# Side-chain swaps in a nanobody against a PIN domain-containing protein

The target is a PIN domain-containing protein from Candidatus Amesbacteria: MNLVVDASVVLAVLLGEKENSKVVLTLAKAESLLSPMIIFYEVLNGLKYGVTRKRLIKEEAGEAWEKFRELGIEMIEQEGEAEAIFELACDRNISVYDAAYIVLAKKFKCQLLSLDKRLAELV

The starting nanobody, numbered sequentially like the target: EVQLVESGGGLVQAGGSLRLSCAASGRTFSIFAMGWFRQAPGKERTFVARILRGMGITYYADSVKGRFTISRDNAKNTVYLQMNSLKPEDTAIYYCAAREGNSGVDDYDYWGQGTQVTVSS

Folding the sequences together gives this model.
């Protein structure tokens, strides 16, 4: 099955945050992982905040980034989806960044895996 | 509360190998990282290695890189330190330590009792 994943899920898996065993099992069943291009920056930003908050050192963040690349997430461009993203963001009162994930999941007719259950329910 | 119990210390000849174990019990889901420190007689305790809970991101002190390997068995809540190519200067009490997600990288919340490693020349 195809699965859209967001940065919350990715960071939880990389760093072992909270109770993520269900997320890990769901990821293991996926044939392919998809995300909007913004996930690249969101994961980097999450790792940067981990270093800034002294939960990680830069070396650990670097290893986490290499493991992120090994997950094989296909990052999808959404140039042609701007209107759909904007309309959804406005209609549901969510950020365009969150809406990008939902629109992608709808386009590929697959589940959005997120630690924010509200977002997954909008698919 | 988290309790840590080390095992596997002992006497070994230089060039030899030893594997330390640290079993964690209690509220282990709150642990973000586990690691090893060591203290030689009359010296300060120093960092050896740590492993993060998630995908097993590791970090090593320069003095042990390439010789020591930290690993984890999630099913047993146990962390291992495989020590290869041991040198007399590796002689120390080795302490297992764990820290929670809210603690800083240098702030370990739980400590084991220590296990002696002695490397003879």
């Amino acid at each position: 099955m195809n699965l859209v994943v967001d940065a919350s899920v990715v960071l939880a898996v990389l760093l072992g945050e909270k109770e993520n065993s269900k997320v890990v099992l769901t990821l293991a069943k996926a044939e392919s992982l998809l995300s909007p291009m913004i996930i690249f920056y969101e994961v980097l930003n999450g790792l940067k905040y981990g270093v800034t908050r002294k939960r990680l050192i830069k070396e650990e963040a670097g290893e986490a980034w290499e493991k992120f690349r090994e997950l094989g997430i296909e990052m999808i461009e959404q140039e042609g989806e701007a209107e759909a993203i904007f309309e959804l963001a406005c209609d549901r009162n969510i950020s365009v960044y969150d809406a990008a994930y939902i629109v992608l999941a709808k386009k590929f007719k697959c589940q959005l895996l997120s630690l924010d259950k509200r977002l997954a329910e909008l698919v | 509360e988290v309790q840590l119990v080390e095992s596997g210390g002992g006497l070994v000849q230089a060039g030899g190998s030893l594997r330390l174990s640290c079993a964690a019990s209690g509220r282990t889901f709150s642990i973000f990282a586990m690691g090893w420190f060591r203290q030689a007689p009359g010296k300060e305790r120093t960092f050896v290695a740590r492993i993060l809970r998630g995908m097993g991101i590791t970090y090593y002190a320069d003095s042990v890189k390439g010789r020591f390997t930290i690993s984890r068995d999630n099913a047993k809540n146990t962390v291992y330190l495989q020590m290869n190519s041991l040198k007399p200067e590796d002689t120390a009490i080795y302490y297992c330590a764990a820290r929670e997600g809210n603690s800083g990288v240098d702030d370990y919340d739980y400590w084991g009792q220590g296990t002696q490693v002695t490397v003879s020349s």

Nothing here is measured: all structures and binding effects are computational predictions.

## R to G at position 53

Swapping R to G at binder position 53, in CDR2, renders the nanobody stickier toward the target in the prediction. R53 lies against target G16 and hydrogen-bonds to its backbone, whereas G53 only grazes target L14, L15 and G16. Binder G54 also loses its backbone bond to target L15. Lost contacts cannot explain the gain, but glycine may let the loop settle more comfortably. This variant becomes the incumbent, the best design so far.

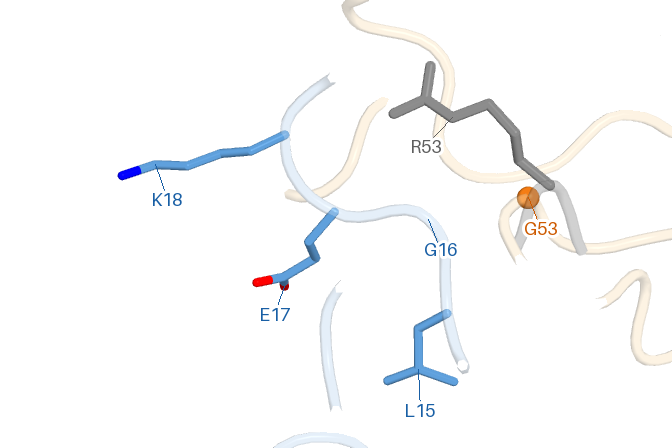
R to G at position 53 beside target L15, G16, E17 and K18, with the old side chain gray, the new one orange and target residues blue. In every panel, a dashed line is a polar contact in that particular model; some don't hold up in repeat predictions, and the text doesn't count them.

## G to S at position 53 and Y to G at position 59

The modeled complex suggests that these CDR2 swaps greatly loosen binding. In the incumbent, G53 scarcely meets the target, while Y59 rests on target I57, E59 and E60. The variant has no reliable docked position. Losing the aromatic ring is a plausible cause, though the swaps cannot be separated. Both are discarded.

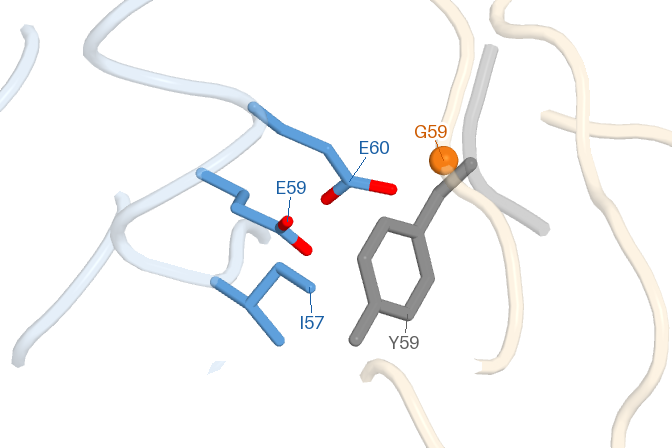
Y to G at position 59, with target I57, E59 and E60.

## F to Y at position 32

Following F to Y at position 32, in CDR1, the nanobody is expected to bind less tightly. F32 contacts target L15 and E17, while Y32 keeps only L15. The added hydroxyl may sit poorly beside a nonpolar leucine. F32 stays.

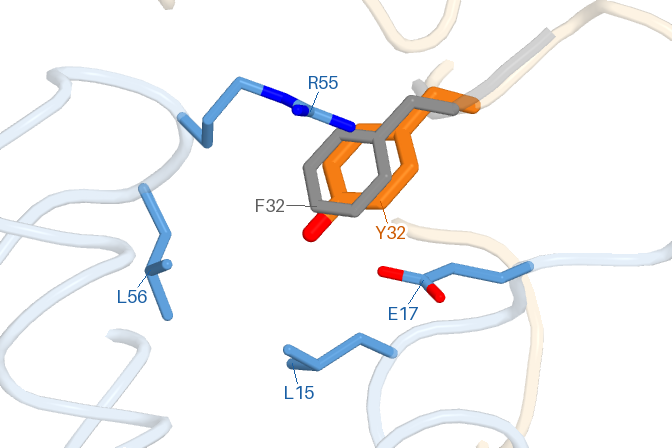
F to Y at position 32, with target L15, E17, R55 and L56.

## G to W at position 53

Versus the incumbent, G to W at position 53 is predicted to bind worse. Tryptophan trades glycine's light touch on target L14 through G16 for contact with target K18. Its bulk may hinder the loop's approach, and G53 stays.

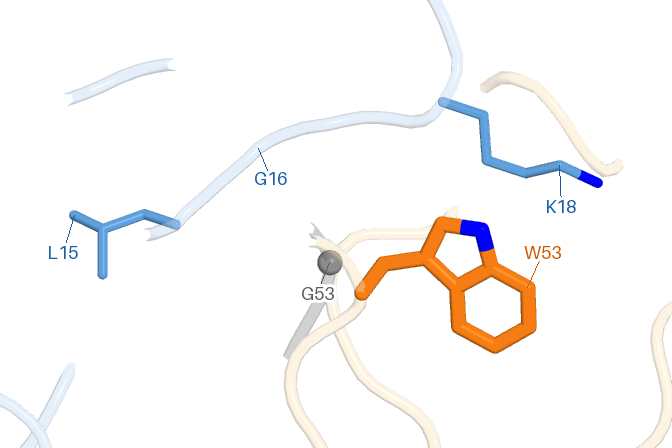
G to W at position 53, with target L15, G16 and K18.

## G to L at position 54

What G to L at position 54 produces is weaker predicted binding. G54 merely skims target V13 through G16. L54 presses on target V13, G16, E17, K18 and N20 and bonds to the G16 backbone, while binder N77 gains a hydrogen bond to K18. However, binder M55 loses its backbone bond to target L14, so the new contacts may come at a neighbor's expense. G54 stays.

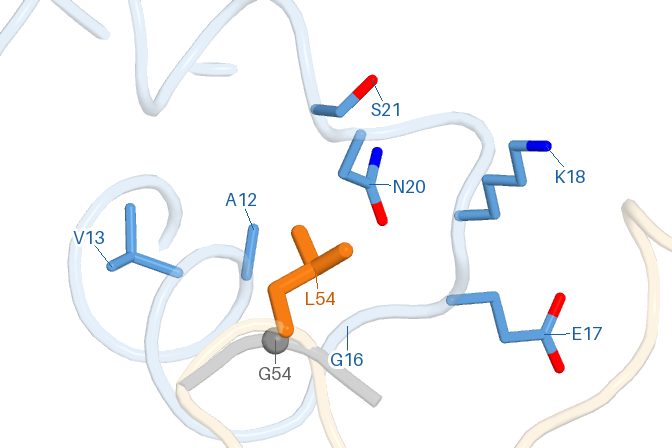
G to L at position 54, with target V13, G16, E17, K18 and N20 among the residues drawn.

## R to Y at position 99 and G to S at position 104

Together, these CDR3 swaps render the modeled binder stickier. R99 hydrogen-bonds to the backbone of target R55, whereas Y99 only brushes target K54 and R55. Binder position 104 grazes K54 both before and after. Binder R50, meanwhile, gains a bond to the R55 backbone and contact with target I57. Removing a positive charge near K54 and R55 may help, but neither swap can be credited alone. Both enter the incumbent.

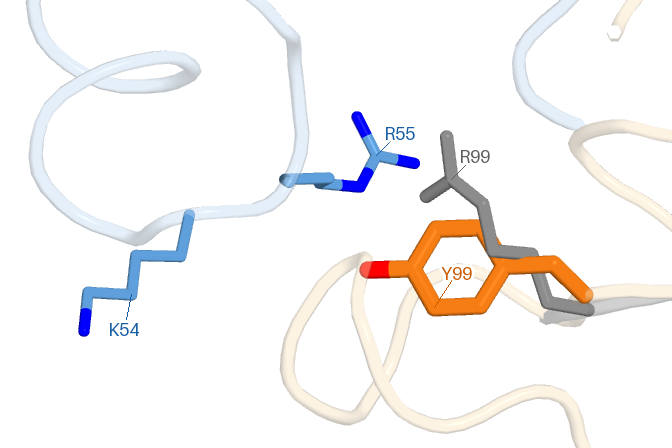
R to Y at position 99, with target K54 and R55.

## G to Q at position 101

The model suggests that G to Q at position 101 sharply loosens binding. G101 hydrogen-bonds through its backbone to target R55, and with glutamine no dependable complex emerges. That bond may require glycine's small size or flexibility. G101 stays.

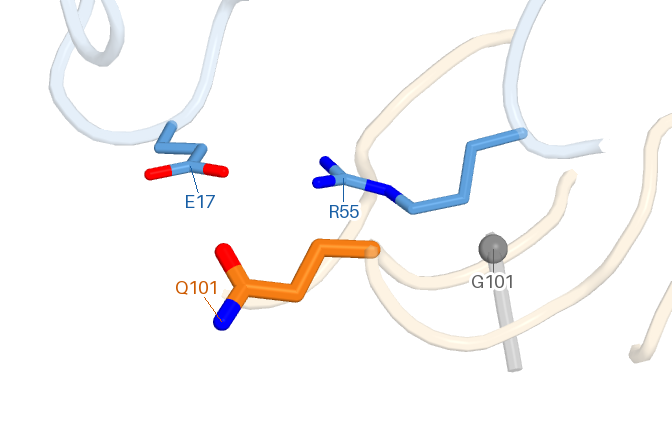
G to Q at position 101, with target E17 and R55.

## F to N at position 32 and I to Y at position 57

Following these swaps, the nanobody is expected to bind far less tightly. In the incumbent, F32 touches target L15, E17, R55 and L56, and binder I57 lies along the target helix at E60, E63, A64 and K67. The variant cannot be placed with confidence. Either lost nonpolar surface at 32 or added bulk at 57 could be responsible, and neither swap is kept.

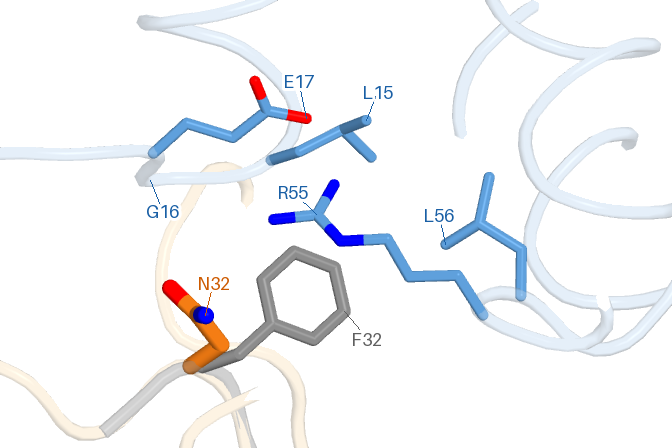
F to N at position 32, laid onto the earlier design's pose, with target L15, G16, E17, R55 and L56.

## L to E at position 52 and Y to W at position 99

Versus the incumbent, this pair is predicted to bind far worse. Beforehand, binder L52 rests on target E60 and Y99 grazes target K54 and R55. Afterward, the binder's placement is uncertain. A glutamate beside E60 could be repelled, although the tryptophan may also contribute. Both are dropped.

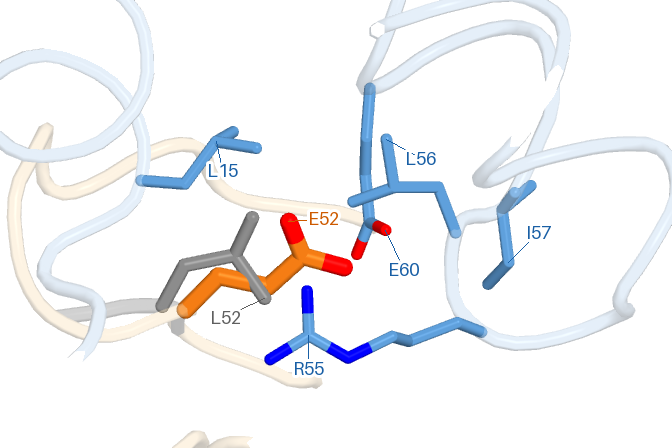
L to E at position 52, laid onto the earlier design's pose, with target L15, R55, L56, I57 and E60.

## Y to D at position 99

What Y to D at position 99 produces is essentially unaltered predicted binding. Tyrosine's faint touch on target K54 and R55 gives way to no lasting contact, despite aspartate's complementary charge. Binder V105 gains target R55 and L56 while F32 loses target L15 and E17, changes that may offset each other. The incumbent keeps Y99.

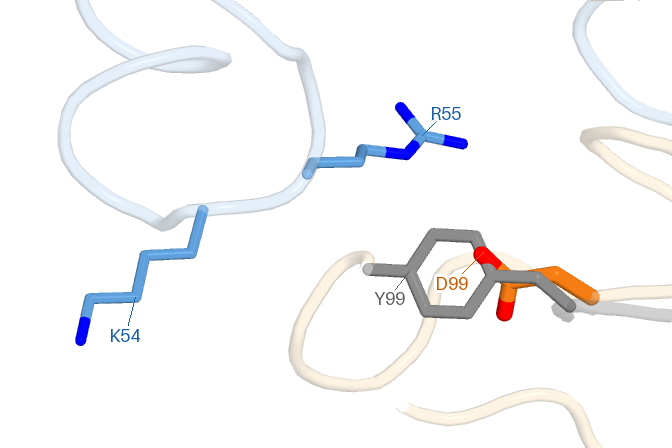
Y to D at position 99, with target K54 and R55.

## Y to M at position 99

Swapping Y to M at position 99 renders the binder stickier in the model. M99 settles against target R55, which tyrosine only brushes, and binder D106 gains a salt bridge to target K54. Flexible methionine may fit along the nonpolar stem of R55 better than a ring or a short acid. This variant becomes the incumbent.

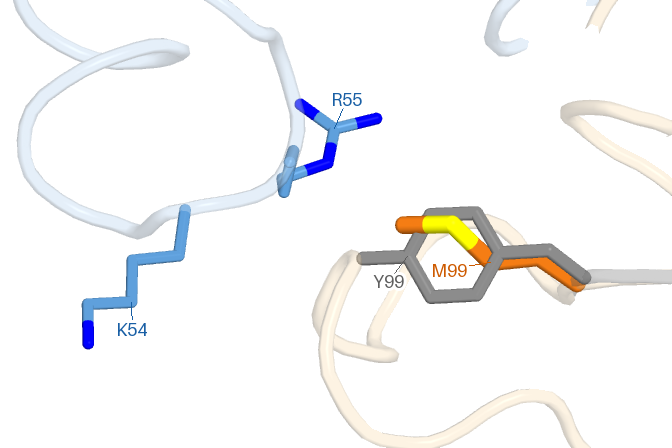
Y to M at position 99, with target K54 and R55.

## G to D at position 54 and V to Y at position 105

The modeled complex suggests that these swaps greatly loosen binding. Y105 retains valine's contact and backbone bond with target K54 and adds target L56 and I57. Binder L52 and T58 gain contacts too. But D54 grazes only G16 of the target stretch that glycine skims, and binder M55 loses its backbone bonds to target V13 and L14. That loss may outweigh the gains, though neither swap is isolated. Both are discarded.

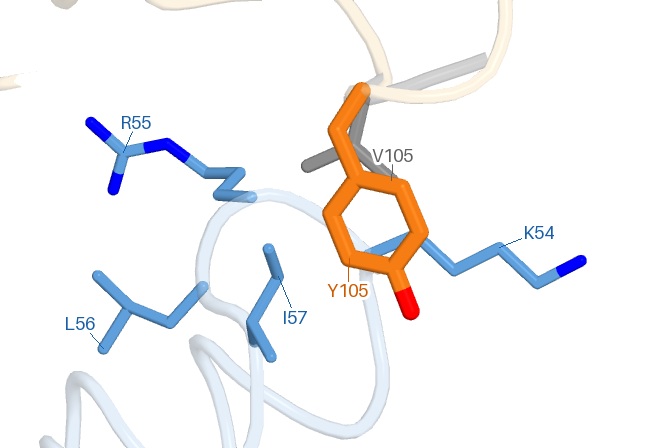
V to Y at position 105, with target K54, R55, L56 and I57.

## G to M at position 53

Following G to M at position 53, the nanobody is expected to bind less tightly. Methionine only grazes target L15 and G16, giving up glycine's touch on L14. As with arginine and tryptophan, a large side chain seems to cost more here than it earns. G53 stays.

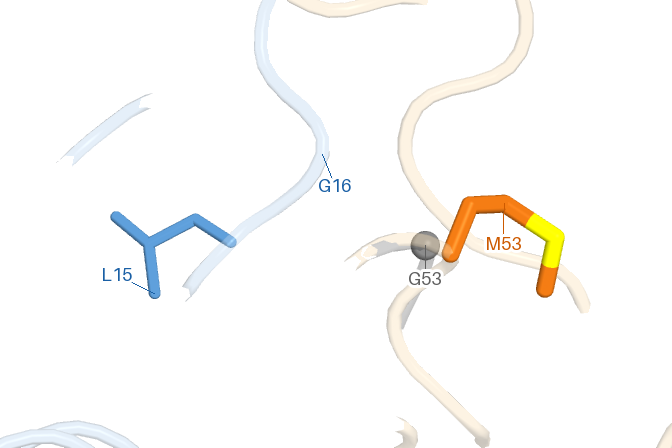
G to M at position 53, with target L15 and G16.

## M to F at position 55

Versus the incumbent, M to F at position 55 is predicted to bind worse. Both side chains contact target V13, L14 and K67, and the ring adds L71, but the backbone bonds to V13 and L14 disappear. Binder R50 also loses target I57, and binder I57 loses target K67. The rigid ring may displace the loop. M55 stays.

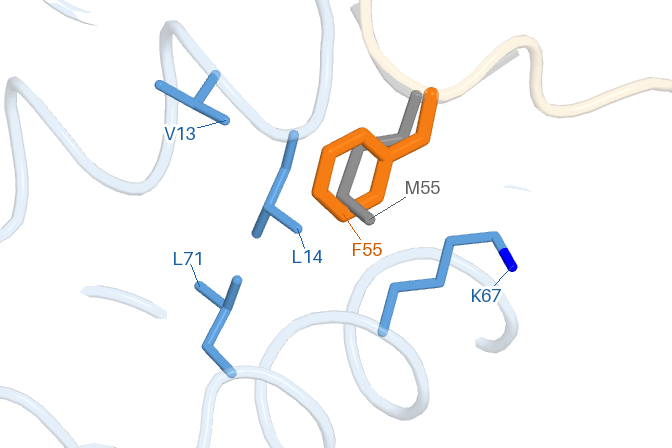
M to F at position 55, with target V13, L14, K67 and L71.

## Y to L at position 59

What Y to L at position 59 produces is much weaker predicted binding. Leucine touches the same target residues, I57, E59 and E60, so the local contacts do not explain the drop. Elsewhere, binder R50 loses target R55 and I57, and F32 loses target L56, while V105 gains target L56 and I57. Tyrosine's broad ring may help hold its neighbors in place. Y59 stays.

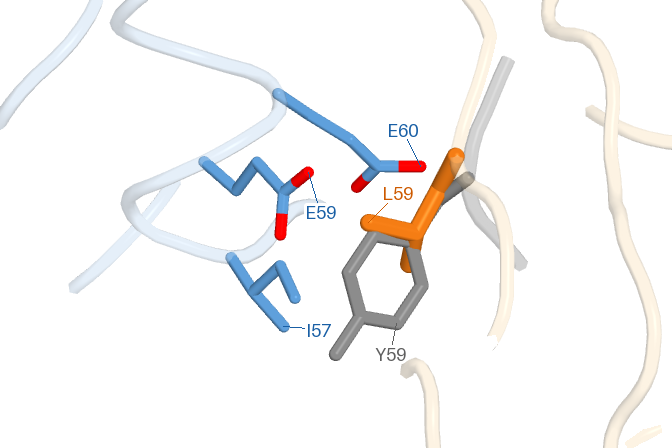
Y to L at position 59, with target I57, E59 and E60.

## M to L at position 55

Swapping M to L at position 55 renders the modeled binder less sticky. Leucine keeps the contacts with target V13, L14 and K67 but loses the backbone bond to L14, and binder R50 leaves target I57. A branched side chain may fit less well than a slender one. M55 stays.

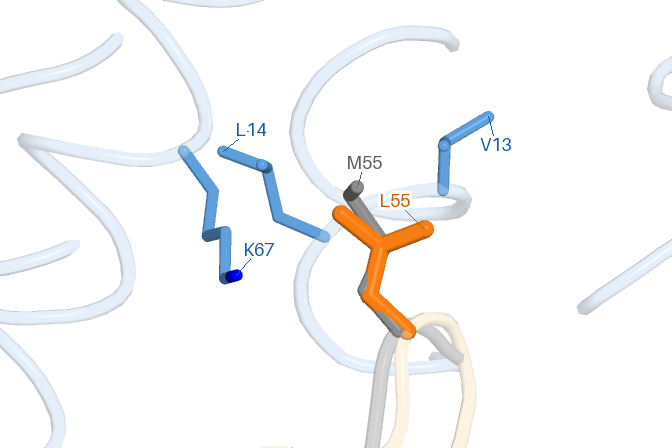
M to L at position 55, with target V13, L14 and K67.

## M to Y at position 55

The model suggests that M to Y at position 55 loosens binding. Like phenylalanine, tyrosine contacts target V13, L14, K67 and L71 but forfeits both of methionine's backbone bonds. Side-chain shape here appears to govern how the backbones meet. M55 stays.

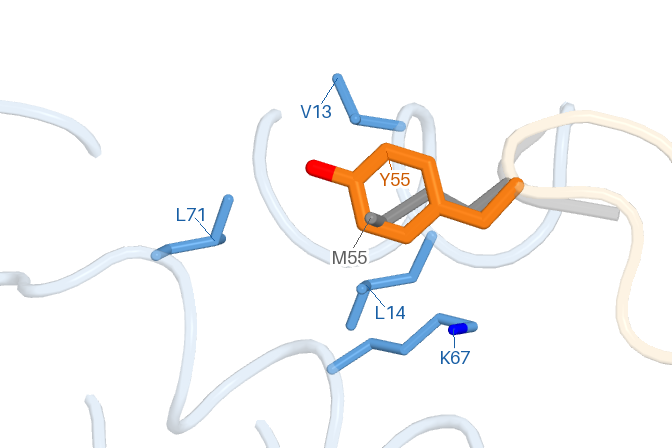
M to Y at position 55, with target V13, L14, K67 and L71.

## What this target wants from a binder

The best design overall carries R to G at position 53, R to M at position 99 and G to S at position 104: EVQLVESGGGLVQAGGSLRLSCAASGRTFSIFAMGWFRQAPGKERTFVARILGGMGITYYADSVKGRFTISRDNAKNTVYLQMNSLKPEDTAIYYCAAMEGNSSVDDYDYWGQGTQVTVSS

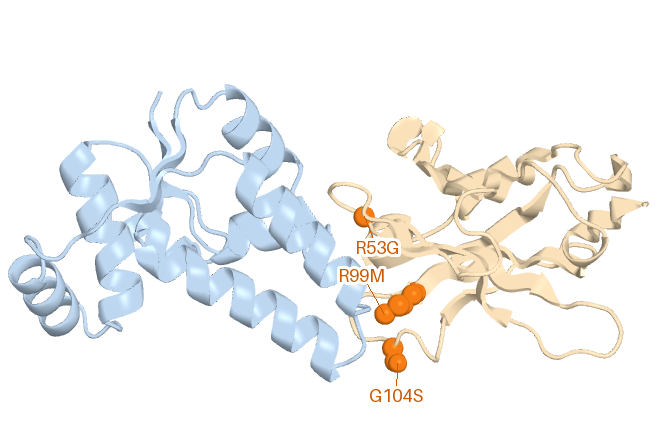
The whole final complex, with the target pale blue, the binder pale orange and side chains that differ from the start as orange spheres.

This design is predicted to bind far better than the start, with moderate confidence in its interface.

In CDR2, the predictions favor slender, nonpolar M55, whose backbone bonds to target V13 and L14, preceded by glycines at 53 and 54. Aromatic Y59 covers target I57, E59 and E60. Binder L52 and I57 supply aliphatic contact with the helix bearing target E60, though neither is tested alone, and R50 forms a salt bridge to E60.

Around the target's K54 to I57 loop, the predictions favor nonpolar F32, which also reaches target L15, flexible M99 against R55, and glycine at 101. Binder V105 and acidic D106 engage target K54. The contribution of S104 remains unresolved.

The predictions disfavor bulk at binder positions 53, 54 and 101, rings or branching at 55, a hydroxyl on F32, and losing the ring at 59. Above all, they warn against gaining side-chain contacts at the cost of the M55 backbone bonds.